# Fitting a minibinder to lysozyme

A tryptophan sits in a loop of this lysozyme, offering a broad aromatic face in a site otherwise rich in glycines and their accessible backbone. Our starting binder is a helical protein of 68 residues.

Target sequence: MQTSDNGVNLIKRFEGLRLQAYQDAVGVWTIGYGHTGPEVHAGLCVSDEQAEQLLRQDLSRFEQGVASLVKVALNQNQFDALISFSYNLGLGNLQSSTLLRLLNQGDYQGAAGQFPLWDKAGGKTEPGLQKRRQAEQALFGTPSAAAA

Starting binder: SKEELEKELEEIVEFMKKNGLSPNEYLKDLRFIKRQIENMEDEEAYEEIKEMQKNFLEYLKEIVKKRQ

This is the structural model for those sequences.
């Protein structure tokens, strides 16, 4: 299953766009929508179109990871929400989460309820994370005509 | 303390290297945990971050086990 345009747009909304390479909070050269790699260095610039292409390429690992970790059926909206969630906090954090455990037990409502719990940095609610988790929860709960 | 959590995170990175796991493949996980440490404000947050690191290490151990 691939991330739909709805999922990509959700990630773009919360990752933000930087067309010139910068160092993130841990000193890692970063560009576009959170893209990293050995080619990213001071002075690198990309277009809007290149930034989106890099994001879609970066999502492949997360698409494979989510498909591997989730043992129950997902509709497109549920898949997209999990991609945004794992892109933000990593596949390892997804794997160890109560969210994934409940989801794999077939408890979709319980899994949806876990998204808002991931809204903190250092024990304090971060408004940006809170908004992202709410958007991901809403997308996860949105009915879809097509099942994956 | 932050220093204790940062040291523990470095130990997790060393575990990755010793077991053939690339830290770059888990950069999103590492960045997320590092942000939690940097913003830690109290003892409750310390305990939550410590549990998060424990869970991440257990996840990595499962990955290593499955490769064998």
């Amino acid at each position: 299953m691939q991330t739909s345009d709805n999922g990509v747009n959700l990630i773009k909304r919360f990752e933000g766009l930087r067309l010139q390479a910068y160092q993130d909070a841990v000193g890692v050269w970063t560009i576009g929508y959170g893209h990293t790699g050995p080619e990213v260095h001071a002075g690198l610039c990309v277009s809007d179109e290149q930034a989106e292409q890099l994001l879609r390429q970066d999502l492949s690992r997360f698409e494979q990871g989510v498909a591997s970790l989730v043992k129950v059926a997902l509709n497109q909206n549920q898949f997209d929400a999990l991609i945004s969630f794992s892109y933000n906090l990593g596949l390892g954090n997804l794997q160890s989460s109560t969210l994934l455990r409940l989801l794999n037990q077939g408890d979709y409502q319980g899994a949806a309820g876990q998204f808002p719990l991931w809204d903190k940095a250092g024990g304090k609610t971060e408004p940006g994370l809170q908004k992202r988790r709410q958007a991901e929860q809403a997308l996860f709960g949105t009915p879809s005509a097509a099942a994956a | 303390s932050k220093e204790e959590l940062e040291k523990e995170l470095e130990e997790i990175v060393e575990f990755m290297k010793k077991n053939g796991l690339s830290p770059n493949e888990y950069l999103k996980d590492l960045r997320f945990i590092k942000r939690q440490i940097e913003n830690m404000e109290d003892e409750e947050a310390y305990e939550e971050i410590k549990e998060m690191q424990k869970n991440f290490l257990e996840y990595l151990k499962e990955i290593v086990k499955k490769r064998q």

That tryptophan is the target's W118, and the binder's F32 rests against it and L89. The binder's second helix supplies most of the interface, helped by the following loop and third helix.

All structures and outcomes here are model predictions, not experimental results. Each variant is made from, and compared with, the best design so far, called the template.

## 1. What is the verdict on E25D?

Prediction: Beneficial.

In the binder's second helix, both glutamate and aspartate hydrogen-bond to the target's R61 through their backbone. The side chain shortens and keeps its charge, but the unchanged contact doesn't explain the gain. D25 joins the template.

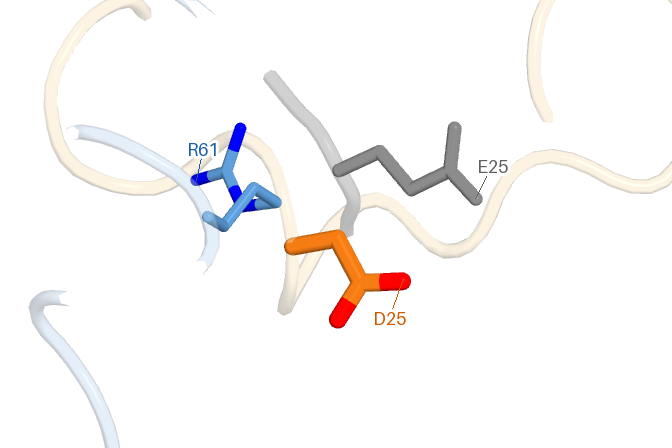
E25D beside the target's R61, with the old side chain in gray, the new one in orange and the target in blue. Here and below, any dashes link polar atoms that lie close in one sampled model; the discussion ignores those that don't recur across predictions.

## 2. Is L27K worth pursuing?

Prediction: Not for binding, which looks unchanged.

Leucine, in the second helix, leans against the target's V28 and T36. Lysine gives up V28, stays against T36 and adds a hydrogen bond to it. The trade seems even, and the template keeps L27.

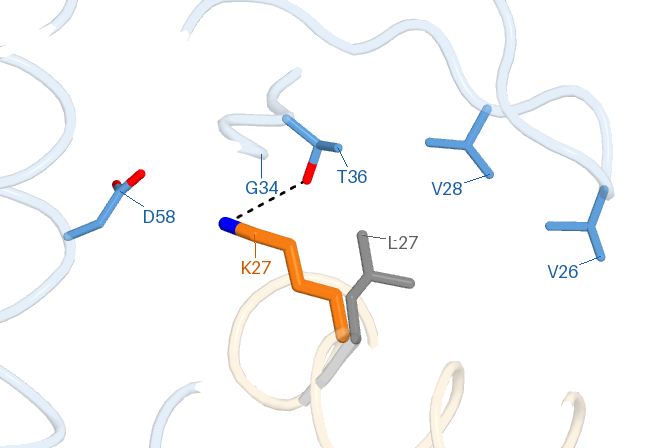
L27K among the target's V26, V28, G34, T36 and D58.

## 3. Does D29E raise, lower or preserve binding?

Prediction: It lowers it.

The binder's D29, also in the second helix, lies against the target's G90 and hydrogen-bonds to the backbone of L91 and G92. The longer glutamate gains a salt bridge with R61 but drops the G92 bond, while the binder's L27 loses touch with V28. Those losses may outweigh the new charge pair. D29 stays.

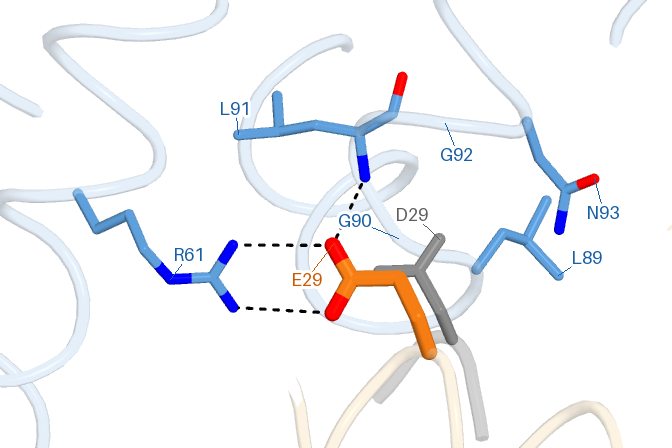
D29E with the target's R61 and the stretch from L89 to N93.

## 4. Would F32I/E41K/F56Y make the binder better?

Prediction: Probably not; it looks far worse.

The variant cannot be reliably placed on the target. In the template, F32 meets the target's L89 and W118, loop residue E41 forms a salt bridge with K124, and F56 in the third helix only grazes G92. Losing the ring at 32 or bringing two lysines together could each hurt, but the effects can't be separated. None is kept.

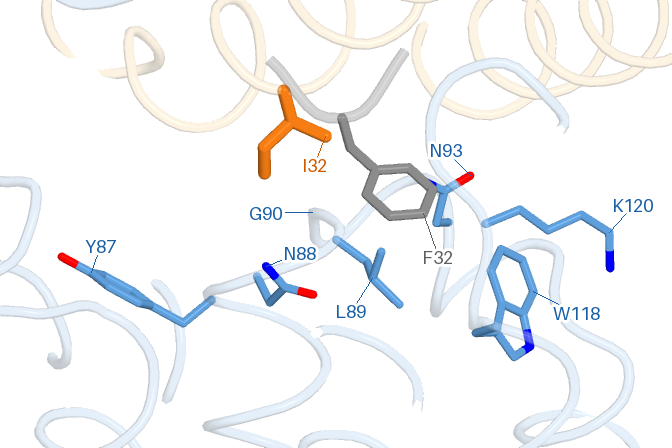
F32I with nearby target residues, including L89 and W118.

## 5. Does P23I make a better or a worse binder?

Prediction: Neither; it stays comparable.

Position 23 lies early in the binder's second helix, where neither residue makes lasting contact with the target. The binder's D25 settles against R61, without evident benefit. Proline stays.

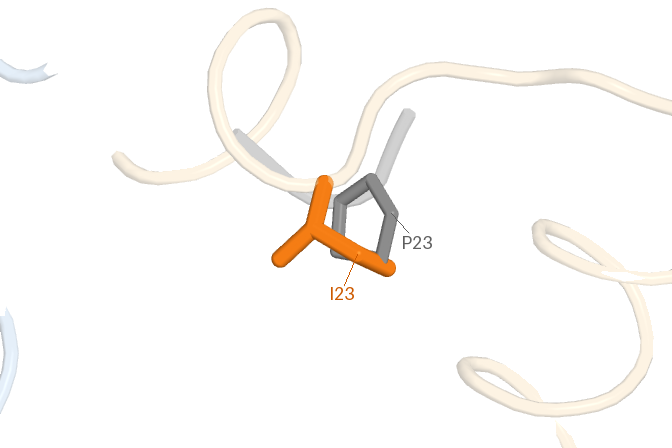
P23I, with no target residue close enough to draw.

## 6. Would E10K tighten or loosen the grip?

Prediction: Neither, likely.

This change reverses a charge in the first helix, probably too far from the target to matter. The binder's L27 also slips off the target's V28 at no apparent cost. The template is unchanged.

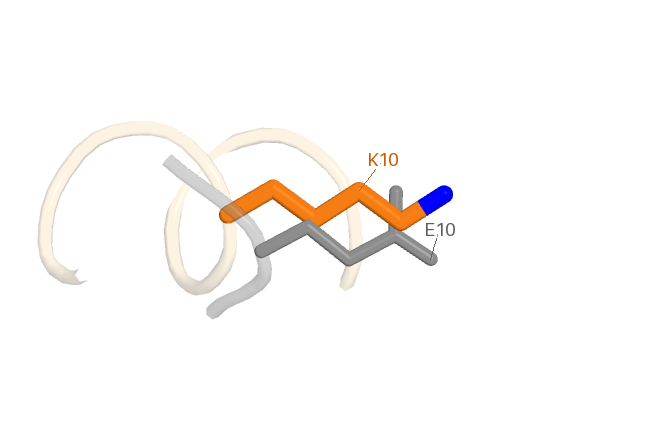
E10K, with no target residue nearby.

## 7. What is the verdict on N24S?

Prediction: Neutral.

From the second helix, N24 just brushes the target's V28 and T36, and the smaller serine has no consistent contact. There was apparently little to lose. N24 remains.

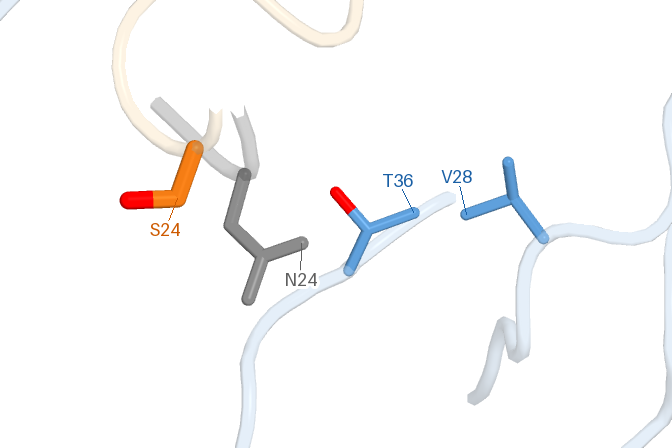
N24S near the target's V28 and T36.

## 8. Is Y26H/L27K/K28R worth pursuing?

Prediction: Yes, it is expected to bind better.

All three sit in the second helix. H26, like the tyrosine, only skims the target's R61, and K27 swaps nonpolar contact with V28 and T36 for a hydrogen bond to T36. R28 keeps lysine's salt bridge with E15 and its contact with F62 and Y87, then adds hydrogen bonds to Y87, including its backbone.

Arginine's flat, donor-rich tip suits such aromatic and polar surroundings. That is a plausible source of the gain, though K28R is not tested alone. All three changes enter the template.

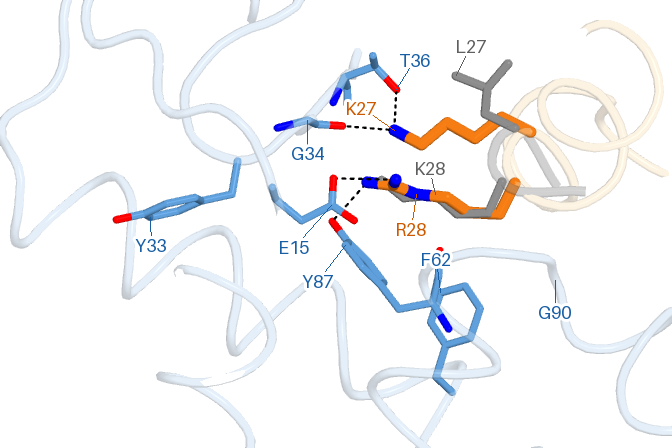
K28R and L27K with target residues including E15, T36, F62 and Y87.

## 9. Does D29P/F32D/E41H raise, lower or preserve binding?

Prediction: It lowers it sharply.

No dependable bound arrangement emerges. Proline cannot reproduce D29's hydrogen bonds to the target's L91, G92 and N93 backbone, and may distort the helix. Aspartate at 32 would put a charge against hydrophobic L89 and W118, while H41 removes an acid beside K124. Any of these could contribute, and the template stands.

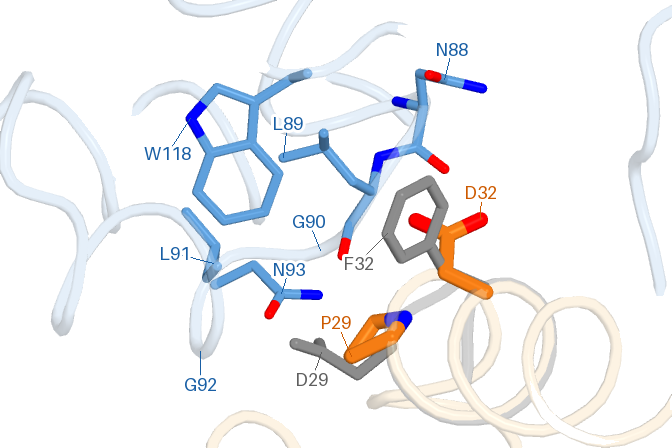
D29P and F32D laid onto the template's pose, near the target's N88 to N93 and W118.

## 10. Would D29H/Q36R make the binder better?

Prediction: Probably not; it looks much worse.

Both original residues hold the target's backbone from the second helix: D29 at L91 to N93, and Q36 at K120 and G122. Bulkier replacements may not fit these close approaches, though there is no trustworthy complex to inspect. Both are discarded.

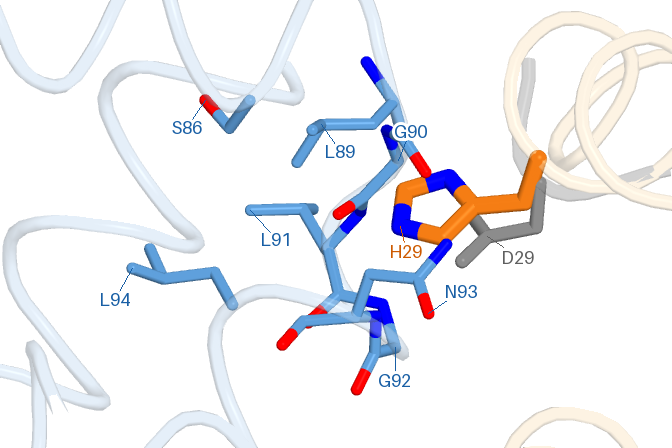
D29H laid onto the template's pose, beside the target's S86 and L89 to L94.

## 11. Does Y59L make a better or a worse binder?

Prediction: A worse binder.

From the third helix, Y59 covers the target's L91, G92 and Q95. Leucine reaches only Q95, suggesting that this patch calls for the breadth of a ring. Y59 stays.

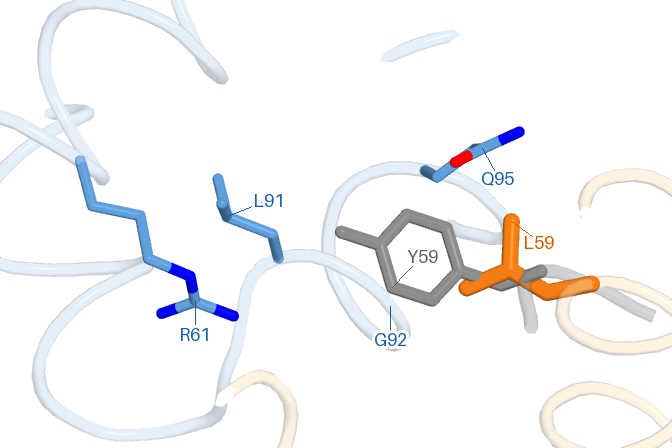
Y59L with the target's R61, L91, G92 and Q95.

## 12. Would R35M tighten or loosen the grip?

Prediction: Tighten it.

R35, in the second helix, makes only glancing contact with the target's A121 and L129. Methionine nestles against A121, and its flexible, uncharged chain probably suits this nonpolar spot better. M35 joins the template.

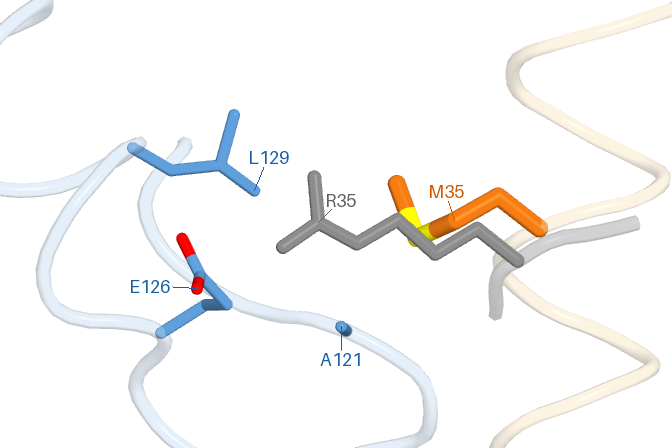
R35M near the target's A121, E126 and L129.

## 13. What is the verdict on V13I?

Prediction: Neutral.

Neither side chain engages the target from the first helix, so the extra carbon presumably has little to offer the interface. V13 remains.

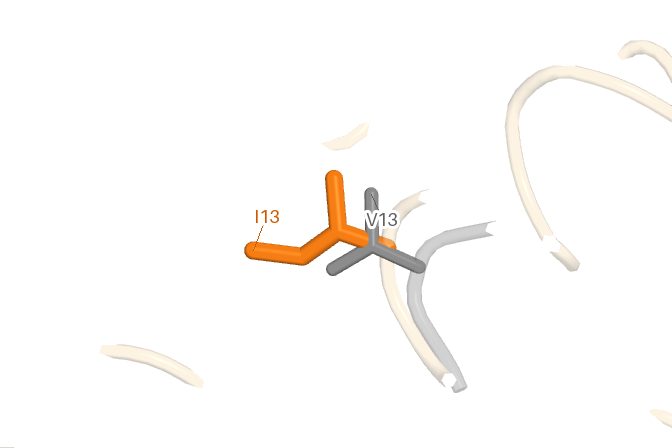
V13I, with no target residue within drawing range.

## 14. Is L9F/M35L/E41V worth pursuing?

Prediction: Not for binding; it looks about the same.

Position 9, in the first helix, stays clear of the target, and L35 meets the target's A121 as methionine does. V41 trades contact with K124 for G123 but preserves the backbone-to-backbone hydrogen bond with G122, which requires no acidic side chain. The binder's K27 and R28 lose bonds to the backbone of T36 and G34, respectively. Nothing is carried forward.

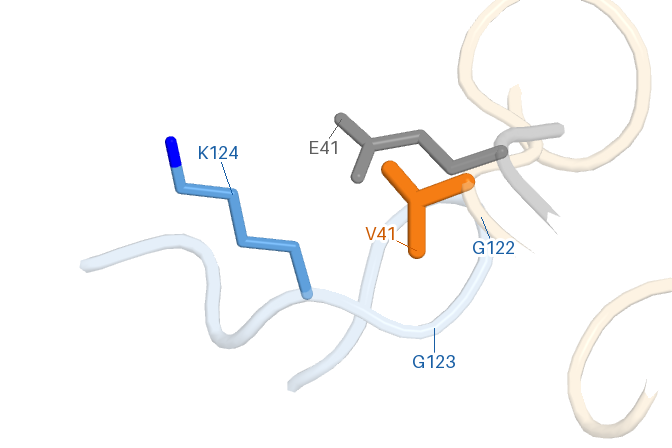
E41V beside the target's G122, G123 and K124.

## 15. Does N24E/R31A raise, lower or preserve binding?

Prediction: It preserves it.

Along the second helix, E24 turns a faint contact with the target's T36 into a hydrogen bond, while A31 gives up arginine's marginal touch on the target's D24 and G34. The binder's R28 gains a bond to the backbone of Y33. These shifts may be small or may cancel, and the template stands.

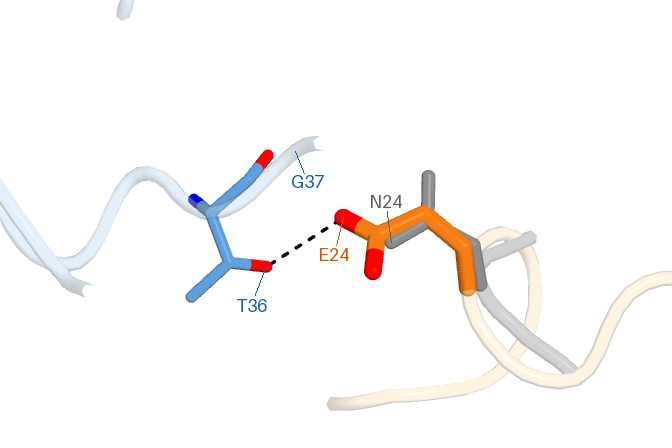
N24E next to the target's T36 and G37.

## 16. Would H26Y/D29Q/E41D make the binder better?

Prediction: Probably not; it looks far worse.

Y26 loses the hydrogen bond that H26 now makes to the target's R61. Neutral Q29 bonds to the backbone of G92 but no longer L91, and the binder's M52 parts from N93. D41 keeps its G122 bond and gains a salt bridge with K124, apparently too little to compensate. No single change can be blamed, and none is kept.

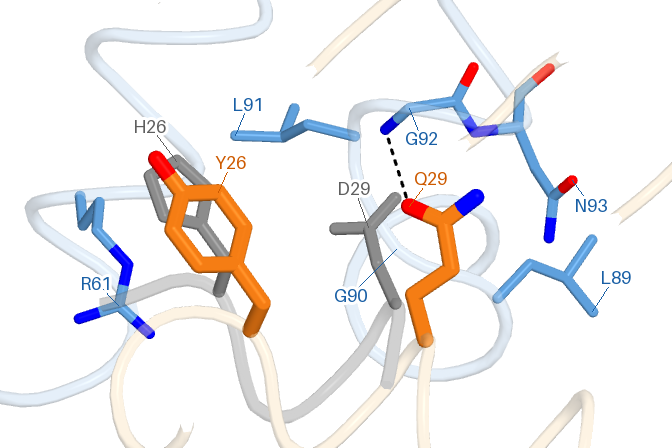
D29Q and H26Y with the target's R61 and L89 to N93.

## 17. Does D29E/M52L make a better or a worse binder?

Prediction: A better binder.

This time E29 keeps the backbone bonds to both L91 and G92 of the target, and lies against G90 and G92. In the third helix, L52 only brushes N93 and W118, whereas methionine rests against N93. The binder's R28 gains contact with N88 and L89, nears the like-charged R61, and loses its E15 salt bridge and G34 bond. K27 loses its bond to the T36 backbone.

D29E alone hurts in variant 3, so context appears to matter. Leucine may make room for glutamate, or the changes adopted since then may help. Both changes are kept.

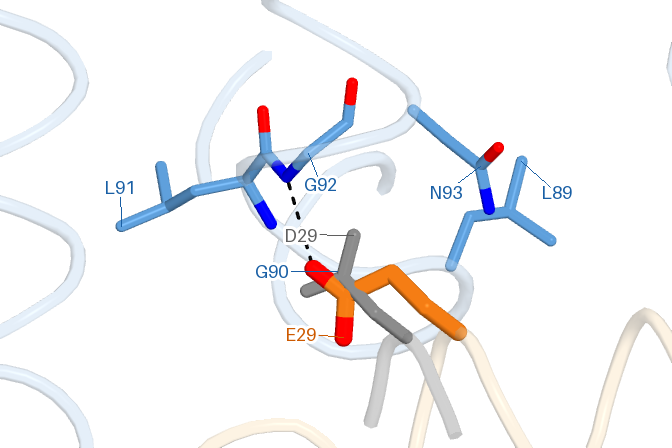
D29E against the target's L89 to N93.

## The resulting design

Variant 17 is the best overall, carrying E25D/Y26H/L27K/K28R/D29E/R35M/M52L. It is predicted to be far better than the start, with a confidently modelled interface.

Final binder: SKEELEKELEEIVEFMKKNGLSPNDHKRELRFIKMQIENMEDEEAYEEIKELQKNFLEYLKEIVKKRQ

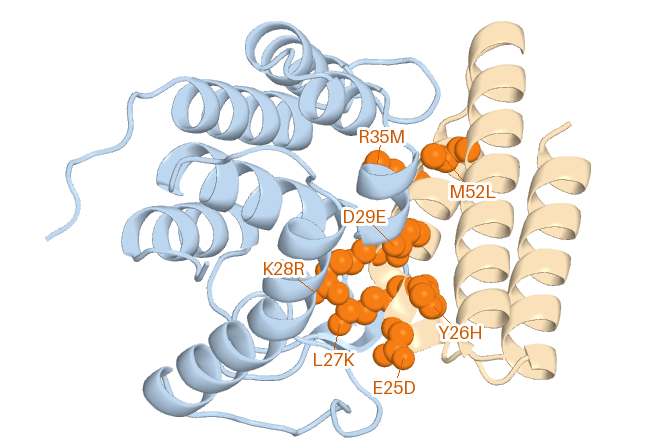
The final complex, with the target in pale blue, the binder in pale orange and side chains that differ from the start as orange spheres.

## What this lysozyme wants

The predictions favor an acid at binder position 29 that reaches the target's backbone at both L91 and G92, with the better length depending on context. Binder Q36 and the backbone at 41 hold the target's loop around G122.

Around these polar anchors, the favored design places aromatics at 32, against L89 and W118, and at 59, across L91, G92 and Q95. A nonpolar chain at 35 meets A121. Aspartate is preferred at 25, and H26, K27 and R28 help as a group, with the arginine lying against F62 and Y87.

The predictions argue against replacing the ring at 59 with leucine, or giving up backbone hydrogen bonds for a salt bridge. Every variant that removes the acid at 29 or the ring at 32 fares far worse, though always alongside other changes. The changes tried in the first helix and at 23, 24 and 31 bring no predicted gain.